Client: A methionine on one of my target's helices sits among three phenylalanines of my starting design, a 72-residue minibinder. The target is a tail assembly chaperone from a viral metagenome, possibly just one domain of it.

Target: MSNDKLENIIGSGIPITIKGKEYKLGVFGMRDLADFRQYIKGQRIKIIQESIVNDADRYKAINDTLDGNVNETKELSTMDGVCFMLWKSLQKYQPEMTLKNVDDLIDLNNISEISNVIMKIGGQVKNPPMRAKKK

Starting design: DEEEIEEEMEEVEEELVEIAEEELEGDDENMMALFFAIIAIVFLKQFAKKMPKKQRKQFIKFVKNFIKFYKN

Predicted starting complex, target first:
Amino acid sequence: MSNDKLENIIGSGIPITIKGKEYKLGVFGMRDLADFRQYIKGQRIKIIQESIVNDADRYKAINDTLDGNVNETKELSTMDGVCFMLWKSLQKYQPEMTLKNVDDLIDLNNISEISNVIMKIGGQVKNPPMRAKKK
Amino acid sequence: DEEEIEEEMEEVEEELVEIAEEELEGDDENMMALFFAIIAIVFLKQFAKKMPKKQRKQFIKFVKNFIKFYKN
Repeated sequence: MSNDKLENIIGSGIPITIKGKEYKLGVFGMRDLADFRQYIKGQRIKIIQESIVNDADRYKAINDTLDGNVNETKELSTMDGVCFMLWKSLQKYQPEMTLKNVDDLIDLNNISEISNVIMKIGGQVKNPPMRAKKK
Repeated sequence: DEEEIEEEMEEVEEELVEIAEEELEGDDENMMALFFAIIAIVFLKQFAKKMPKKQRKQFIKFVKNFIKFYKN
């Protein structure tokens, strides 16, 4: 069975075609998740700076945001989260890609095709050897 | 038939959320499993209902294969 291909795919990237052009997806890692948390806090701070007029209230809200936690499951489970994850994955093999490039690349017309391709590959990969199930 | 598909979508979504929460909370995080799970969750929540029935069933089949391989 095809239980040995994951290391080759990870080592050479997972191929995906978007709008007729081939890209490679790299491994999403712990640093990328940390970057996502910082991205979410940054977005919240922008909103605070634009909406809270009182200086003391604004400063407090910013500090609370910096010190606070991000609900990663909830924030990742959005279109913004998907675009961010795809960006970090694409950046591994296409280092010039920006988040805006990904936002422009992915739309309502192709997201279903992209999702199908990704999940088809995910179903062909045996239990990820990236995590050993040992006691 | 439509009701049956909706039930399957809810069932796989629940399993996918469990996978995502497990990988986010674990010490040995499987980030690719998280990646696949999140993409599937967003598709199910935001796009699947806008798709023809045939495409939804195909996607659910792929998701079930992923979940099976993740748990095996």

Consultant: That is target M119, covered by F59, F62 and F66 of the binder's third helix. Every structure and binding outcome we discuss is computed, not measured.

Client: The first trial is I41L, in the binder's second helix. What happens?

Consultant: It is predicted to be tolerated, without benefit, so the starting design stays. Either side chain only grazes target S77, which probably leaves little for a different shape to improve.

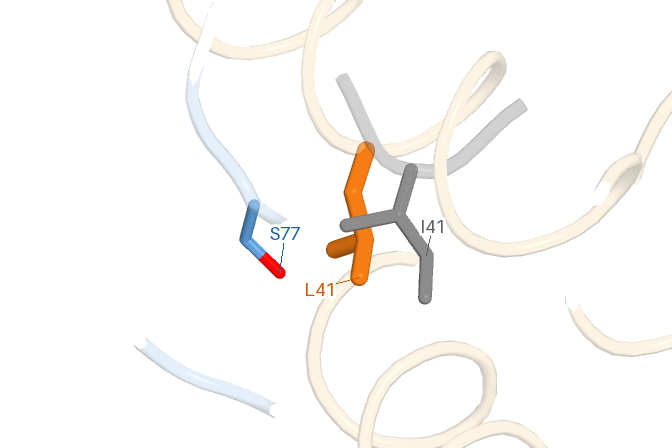
I41L beside target S77, with the old side chain gray, the new one orange and the target blue. The close-ups each come from a single predicted structure, whose polar contacts are dashed; the text goes by what most predictions agree on, which may be fewer bonds.

Client: What about L24I, M32Y and F36I?

Consultant: Predicted affinity is about the same, and none is kept. Binder I24 retains target E72 and T73 but loses L33, while Y32 trades target V27 for L6 and I118. The smaller I36 keeps target I118 but gives up M119 and G122. Gains and losses may cancel.

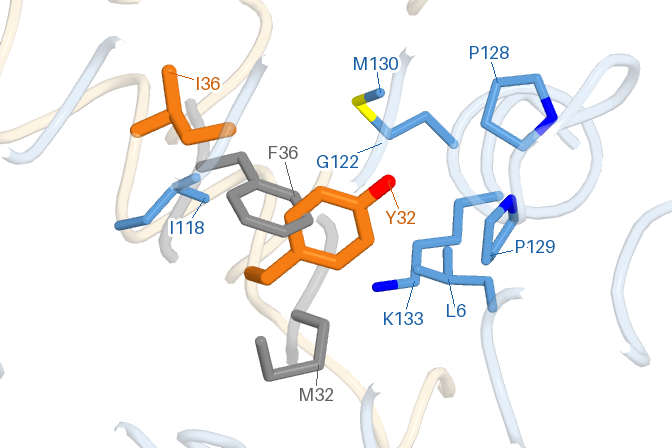
M32Y and F36I, with target residues including L6, I118 and G122.

Client: And E23H, I38V and V42P?

Consultant: These are expected to reduce affinity and are dropped. Binder E23 has no steady partner, but I38 rests on target L76 and M85, and V42 on target S77, T78 and V82. The variant cannot be placed reliably. I suspect the proline, which lacks the backbone hydrogen needed in the middle of a helix.

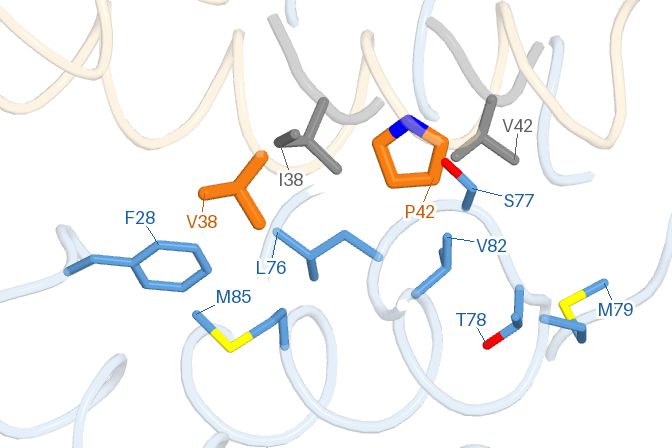
V42P and I38V, with target residues including L76, S77, T78, V82 and M85.

Client: How do L24F and M31S fare?

Consultant: A predicted loss, so neither stays. Binder L24, in the first helix, meets target L33, E72 and T73, while loop residue M31 lies along target F28, G29 and M30. The new contacts are uncertain, but phenylalanine may crowd one spot and serine underfill the other.

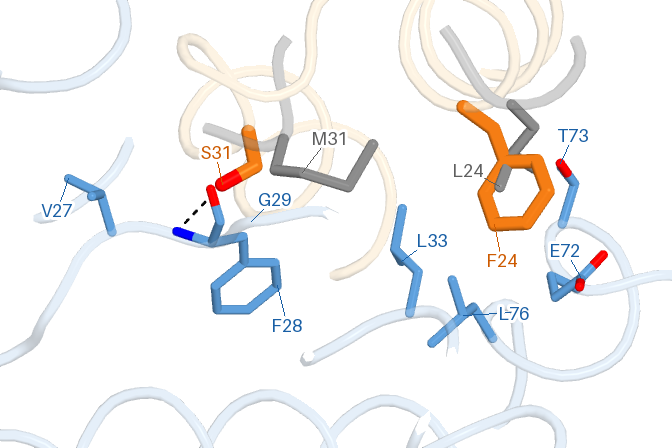
L24F and M31S, with target residues including F28, G29, L33, E72 and T73.

Client: What about E21M with I39T?

Consultant: That variant is expected to be a weaker binder and is set aside. Binder E21 touches target T73, and I39 touches target S115 and I118; their replacements have no dependable placement. A polar threonine may suit that largely nonpolar patch poorly, though either change could be responsible.

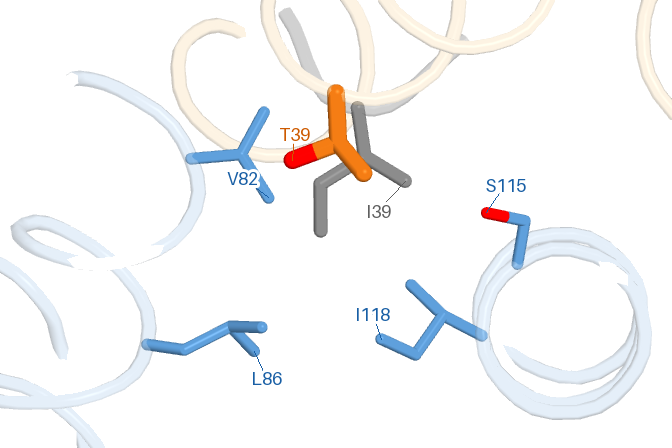
I39T laid onto the earlier design's pose, with target V82, L86, S115 and I118.

Client: And L24E alone?

Consultant: It is predicted to be damaging and is not kept. No clear bound arrangement emerges. The leucine lies against target L33 and E72, so glutamate plausibly sacrifices hydrophobic contact while bringing like charges together.

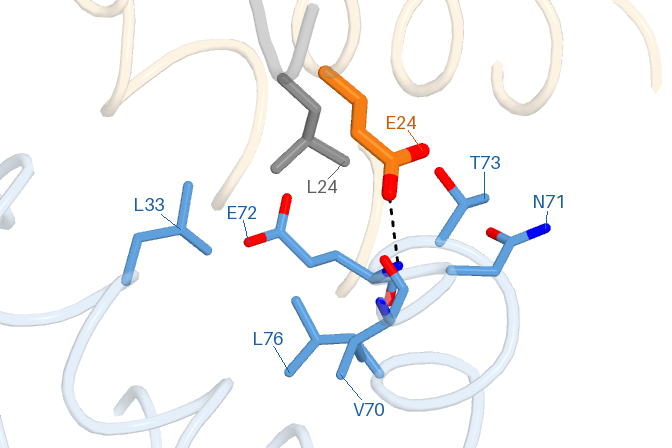
L24E, with target residues including L33, E72 and T73.

Client: What do E29Y, N30I and F66L do?

Consultant: They are expected to reduce affinity, so the starting design remains. In its loop, E29 touches target M30 and N30 skims target P128, M130 and R131; its F66 covers target M119 and G122. Without a trustworthy model of the new complex, I cannot separate the effect of a greasier loop from that of the missing ring.

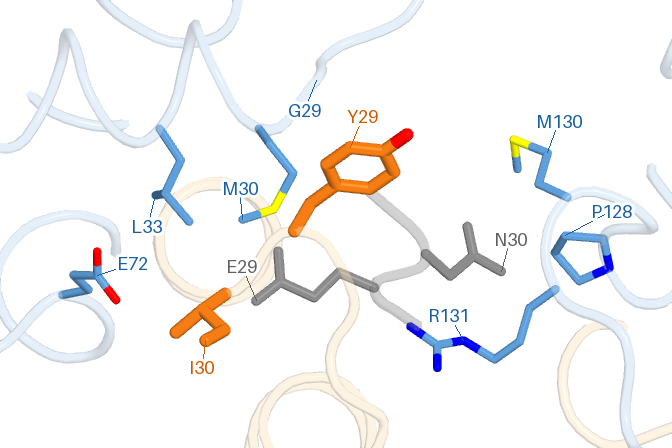
E29Y and N30I laid onto the earlier design's pose, with target residues including M30, P128, M130 and R131.

Client: How about A33P, I39M and M51Q?

Consultant: A predicted gain, making this the best design so far. Binder M39 keeps target S115 and I118 and also reaches V82 and I114, so a longer, flexible hydrophobic chain may fill the space better. P33, near the start of the second helix, has no steady contact, like the alanine before it, and Q51 lets go of target S112. No change is tested alone.

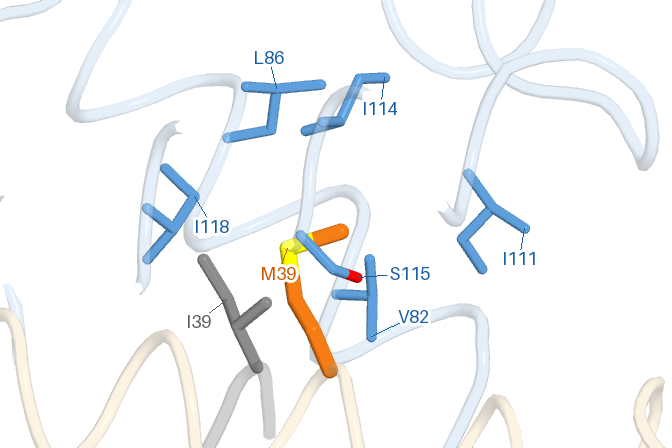
I39M, with target residues including V82, I114, S115 and I118.

Client: From there, what about F35E and I41T?

Consultant: A large predicted loss; both are discarded. Binder F35 nestles against target M85, L86 and I118, whereas I41 hardly reaches target S77. The variant's position is unresolved, but putting a charge into that hydrophobic patch is the likelier cause.

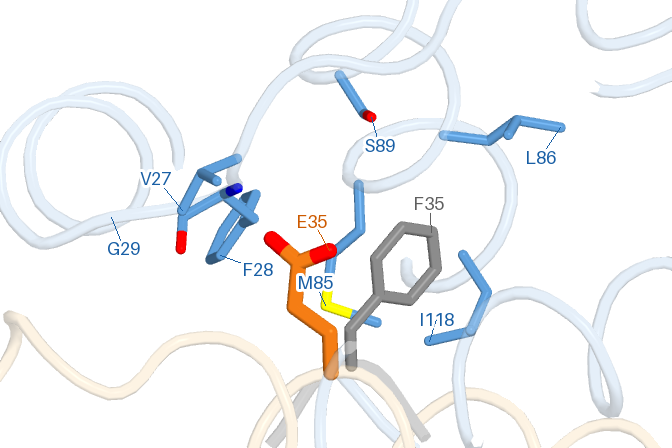
F35E laid onto the earlier design's pose, with target residues including M85, L86 and I118.

Client: And P33Y with F62L?

Consultant: This is expected to be a much stronger binder, and both changes carry forward. Neither position has a steady partner just beforehand. Now binder Y33 hydrogen-bonds to the backbone of target V125 and touches N127, while L62 settles on target N116, M119 and K120. Binder E29 also gains a backbone hydrogen bond with target M30, so the benefit may be spread across the interface.

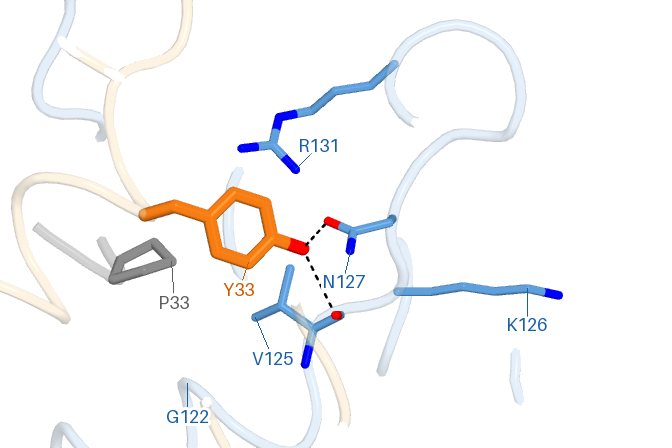
P33Y, with target residues including V125, K126 and N127.

Client: What comes of E23K, Y33M and F47Y?

Consultant: They are predicted to be severely damaging and are dropped. The new contacts cannot be read with confidence. Binder E23 has no steady contact to lose, and M33 lacks tyrosine's hydrogen-bonding hydroxyl. F47 sits among target M79, L108 and I111, where an added hydroxyl could be costly to bury.

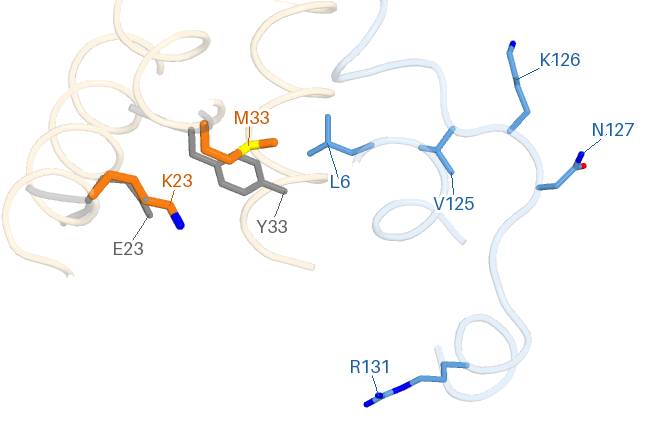
Y33M and E23K, with target residues including V125, K126 and N127.

Client: How about L24I, G26A and F69N?

Consultant: Together they are expected to enhance affinity, giving the best design so far. Where binder F69 lies along target G123 to K126, N69 hydrogen-bonds to the backbone of target G122 and V125. A small amide may suit that accessible backbone. Binder I24 keeps the leucine's partners, and A26, with no steady contact, might stabilize the first helix. The backbone bond with target M30 shifts from binder E29 to D28. The credit belongs to the set.

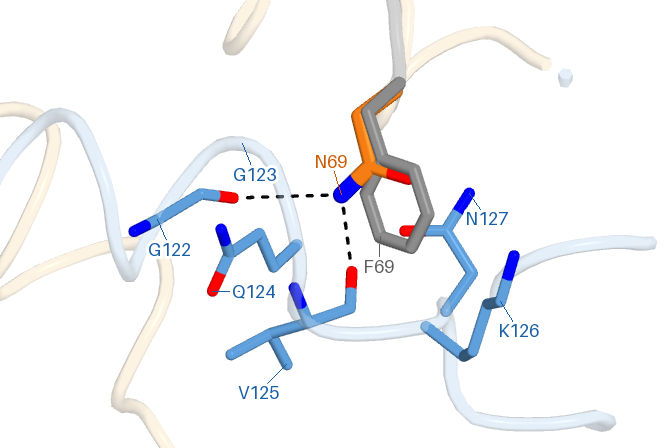
F69N, with target G122 through N127.

Client: What if Y33P puts the proline back?

Consultant: That is predicted to be advantageous, and it is kept. Binder Y33 has hydrogen bonds to target N127 and the K126 backbone, while P33 only brushes target N127 and P128. Binder N30 gains target P128 and L34 gains target M85, but the contacts do not readily explain the result. Proline may steady the start of the helix. This also cautions against crediting tyrosine for the earlier predicted gain.

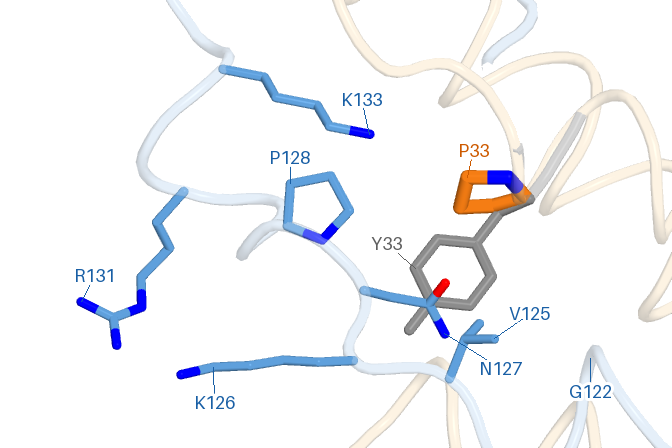
Y33P, with target residues including V125, K126, N127 and P128.

Client: And N30L, Q46E and Y70R?

Consultant: That variant is expected to be a far weaker binder and is discarded. Binder N30 rests on target V27 and P128, whereas Q46 and Y70 only skirt the target. No reliable complex emerges; leucine could disturb the loop, or the new charges could be at fault.

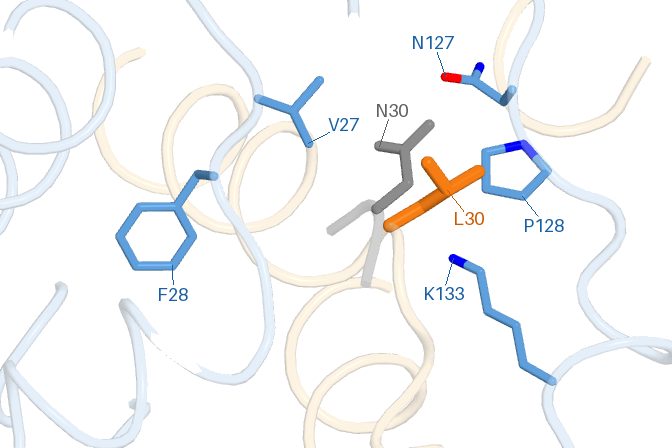
N30L laid onto the earlier design's pose, with target residues including V27 and P128.

Client: What about I24G, A26P and I38F?

Consultant: They are expected to reduce affinity sharply, so none stays. Binder G24 loses target L33 and E72 and scarcely reaches T73, though P26 picks up L33. F38 keeps target L76 but swaps M85 for T73. The binder's loop also loses D28's hydrogen bond and N30's contacts, suggesting that glycine and proline unsettle the first helix and the loop after it.

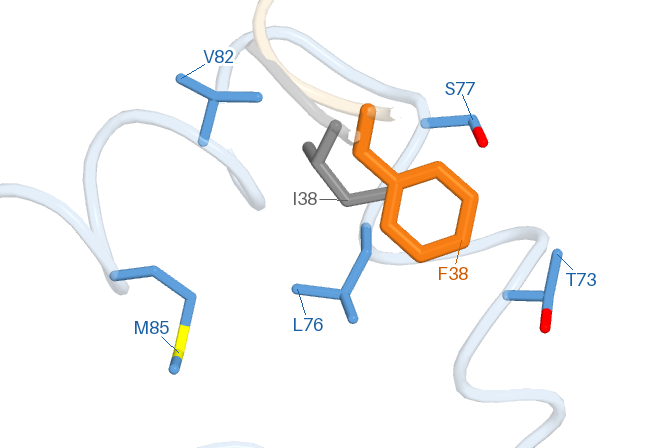
I38F, with target T73, L76, S77, V82 and M85.

Client: And I38S alone?

Consultant: It is predicted to be tolerated, with no clear gain, so isoleucine stays. Serine still touches target L76 and M85. Elsewhere, binder Q51 gains a hydrogen bond to target S112, and L34 loses target M85. Position 38 apparently does not need hydrophobic bulk.

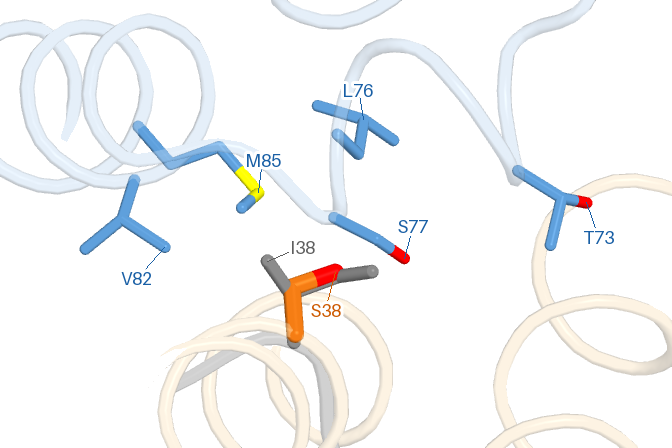
I38S, with target T73, L76, S77, V82 and M85.

Client: Which design is best overall?

Consultant: The one carrying L24I, G26A, A33P, I39M, M51Q, F62L and F69N. Its interface is confidently modelled, and it is expected to be a much stronger binder than the start.

Final design: DEEEIEEEMEEVEEELVEIAEEEIEADDENMMPLFFAIMAIVFLKQFAKKQPKKQRKQFIKLVKNFIKNYKN

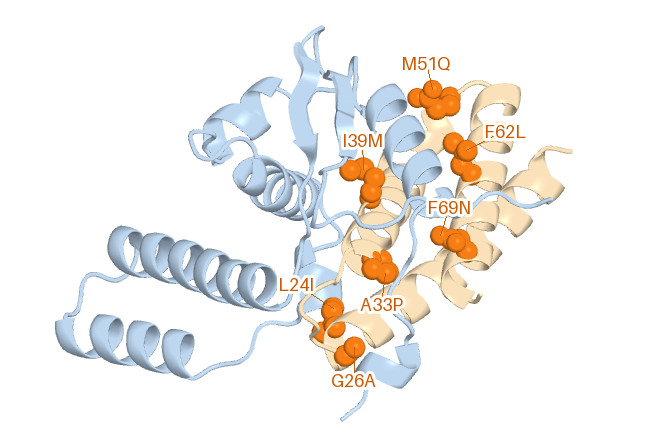
The final complex, with the target pale blue, the binder pale orange and side chains that differ from the start as orange spheres.

Client: So what does this target want from a binder?

Consultant: The predictions favor a hydrophobic face on the binder's second helix: F35 against target M85, L86 and I118, M39 against target V82 and I118, V42 against target S77 to M79, and F47 against target M79, L108 and I111. On the third helix, they favor F59, L62 and F66 around target M119, with an amide at 69 to bond with the target's backbone. They also favor leucine or isoleucine at binder position 24, proline over tyrosine at 33, and a loop whose D28 and M31 make backbone hydrogen bonds with target M30 and F28. Position 38 accepts serine, and 41 accepts leucine.

They argue most directly against glutamate at 24. Less certainly, since these changes come in groups, they disfavor glycine or phenylalanine at 24, a charge at 35, hydroxyl groups at 39 and 47, proline at 26 or 42, and hydrophobic replacements for N30.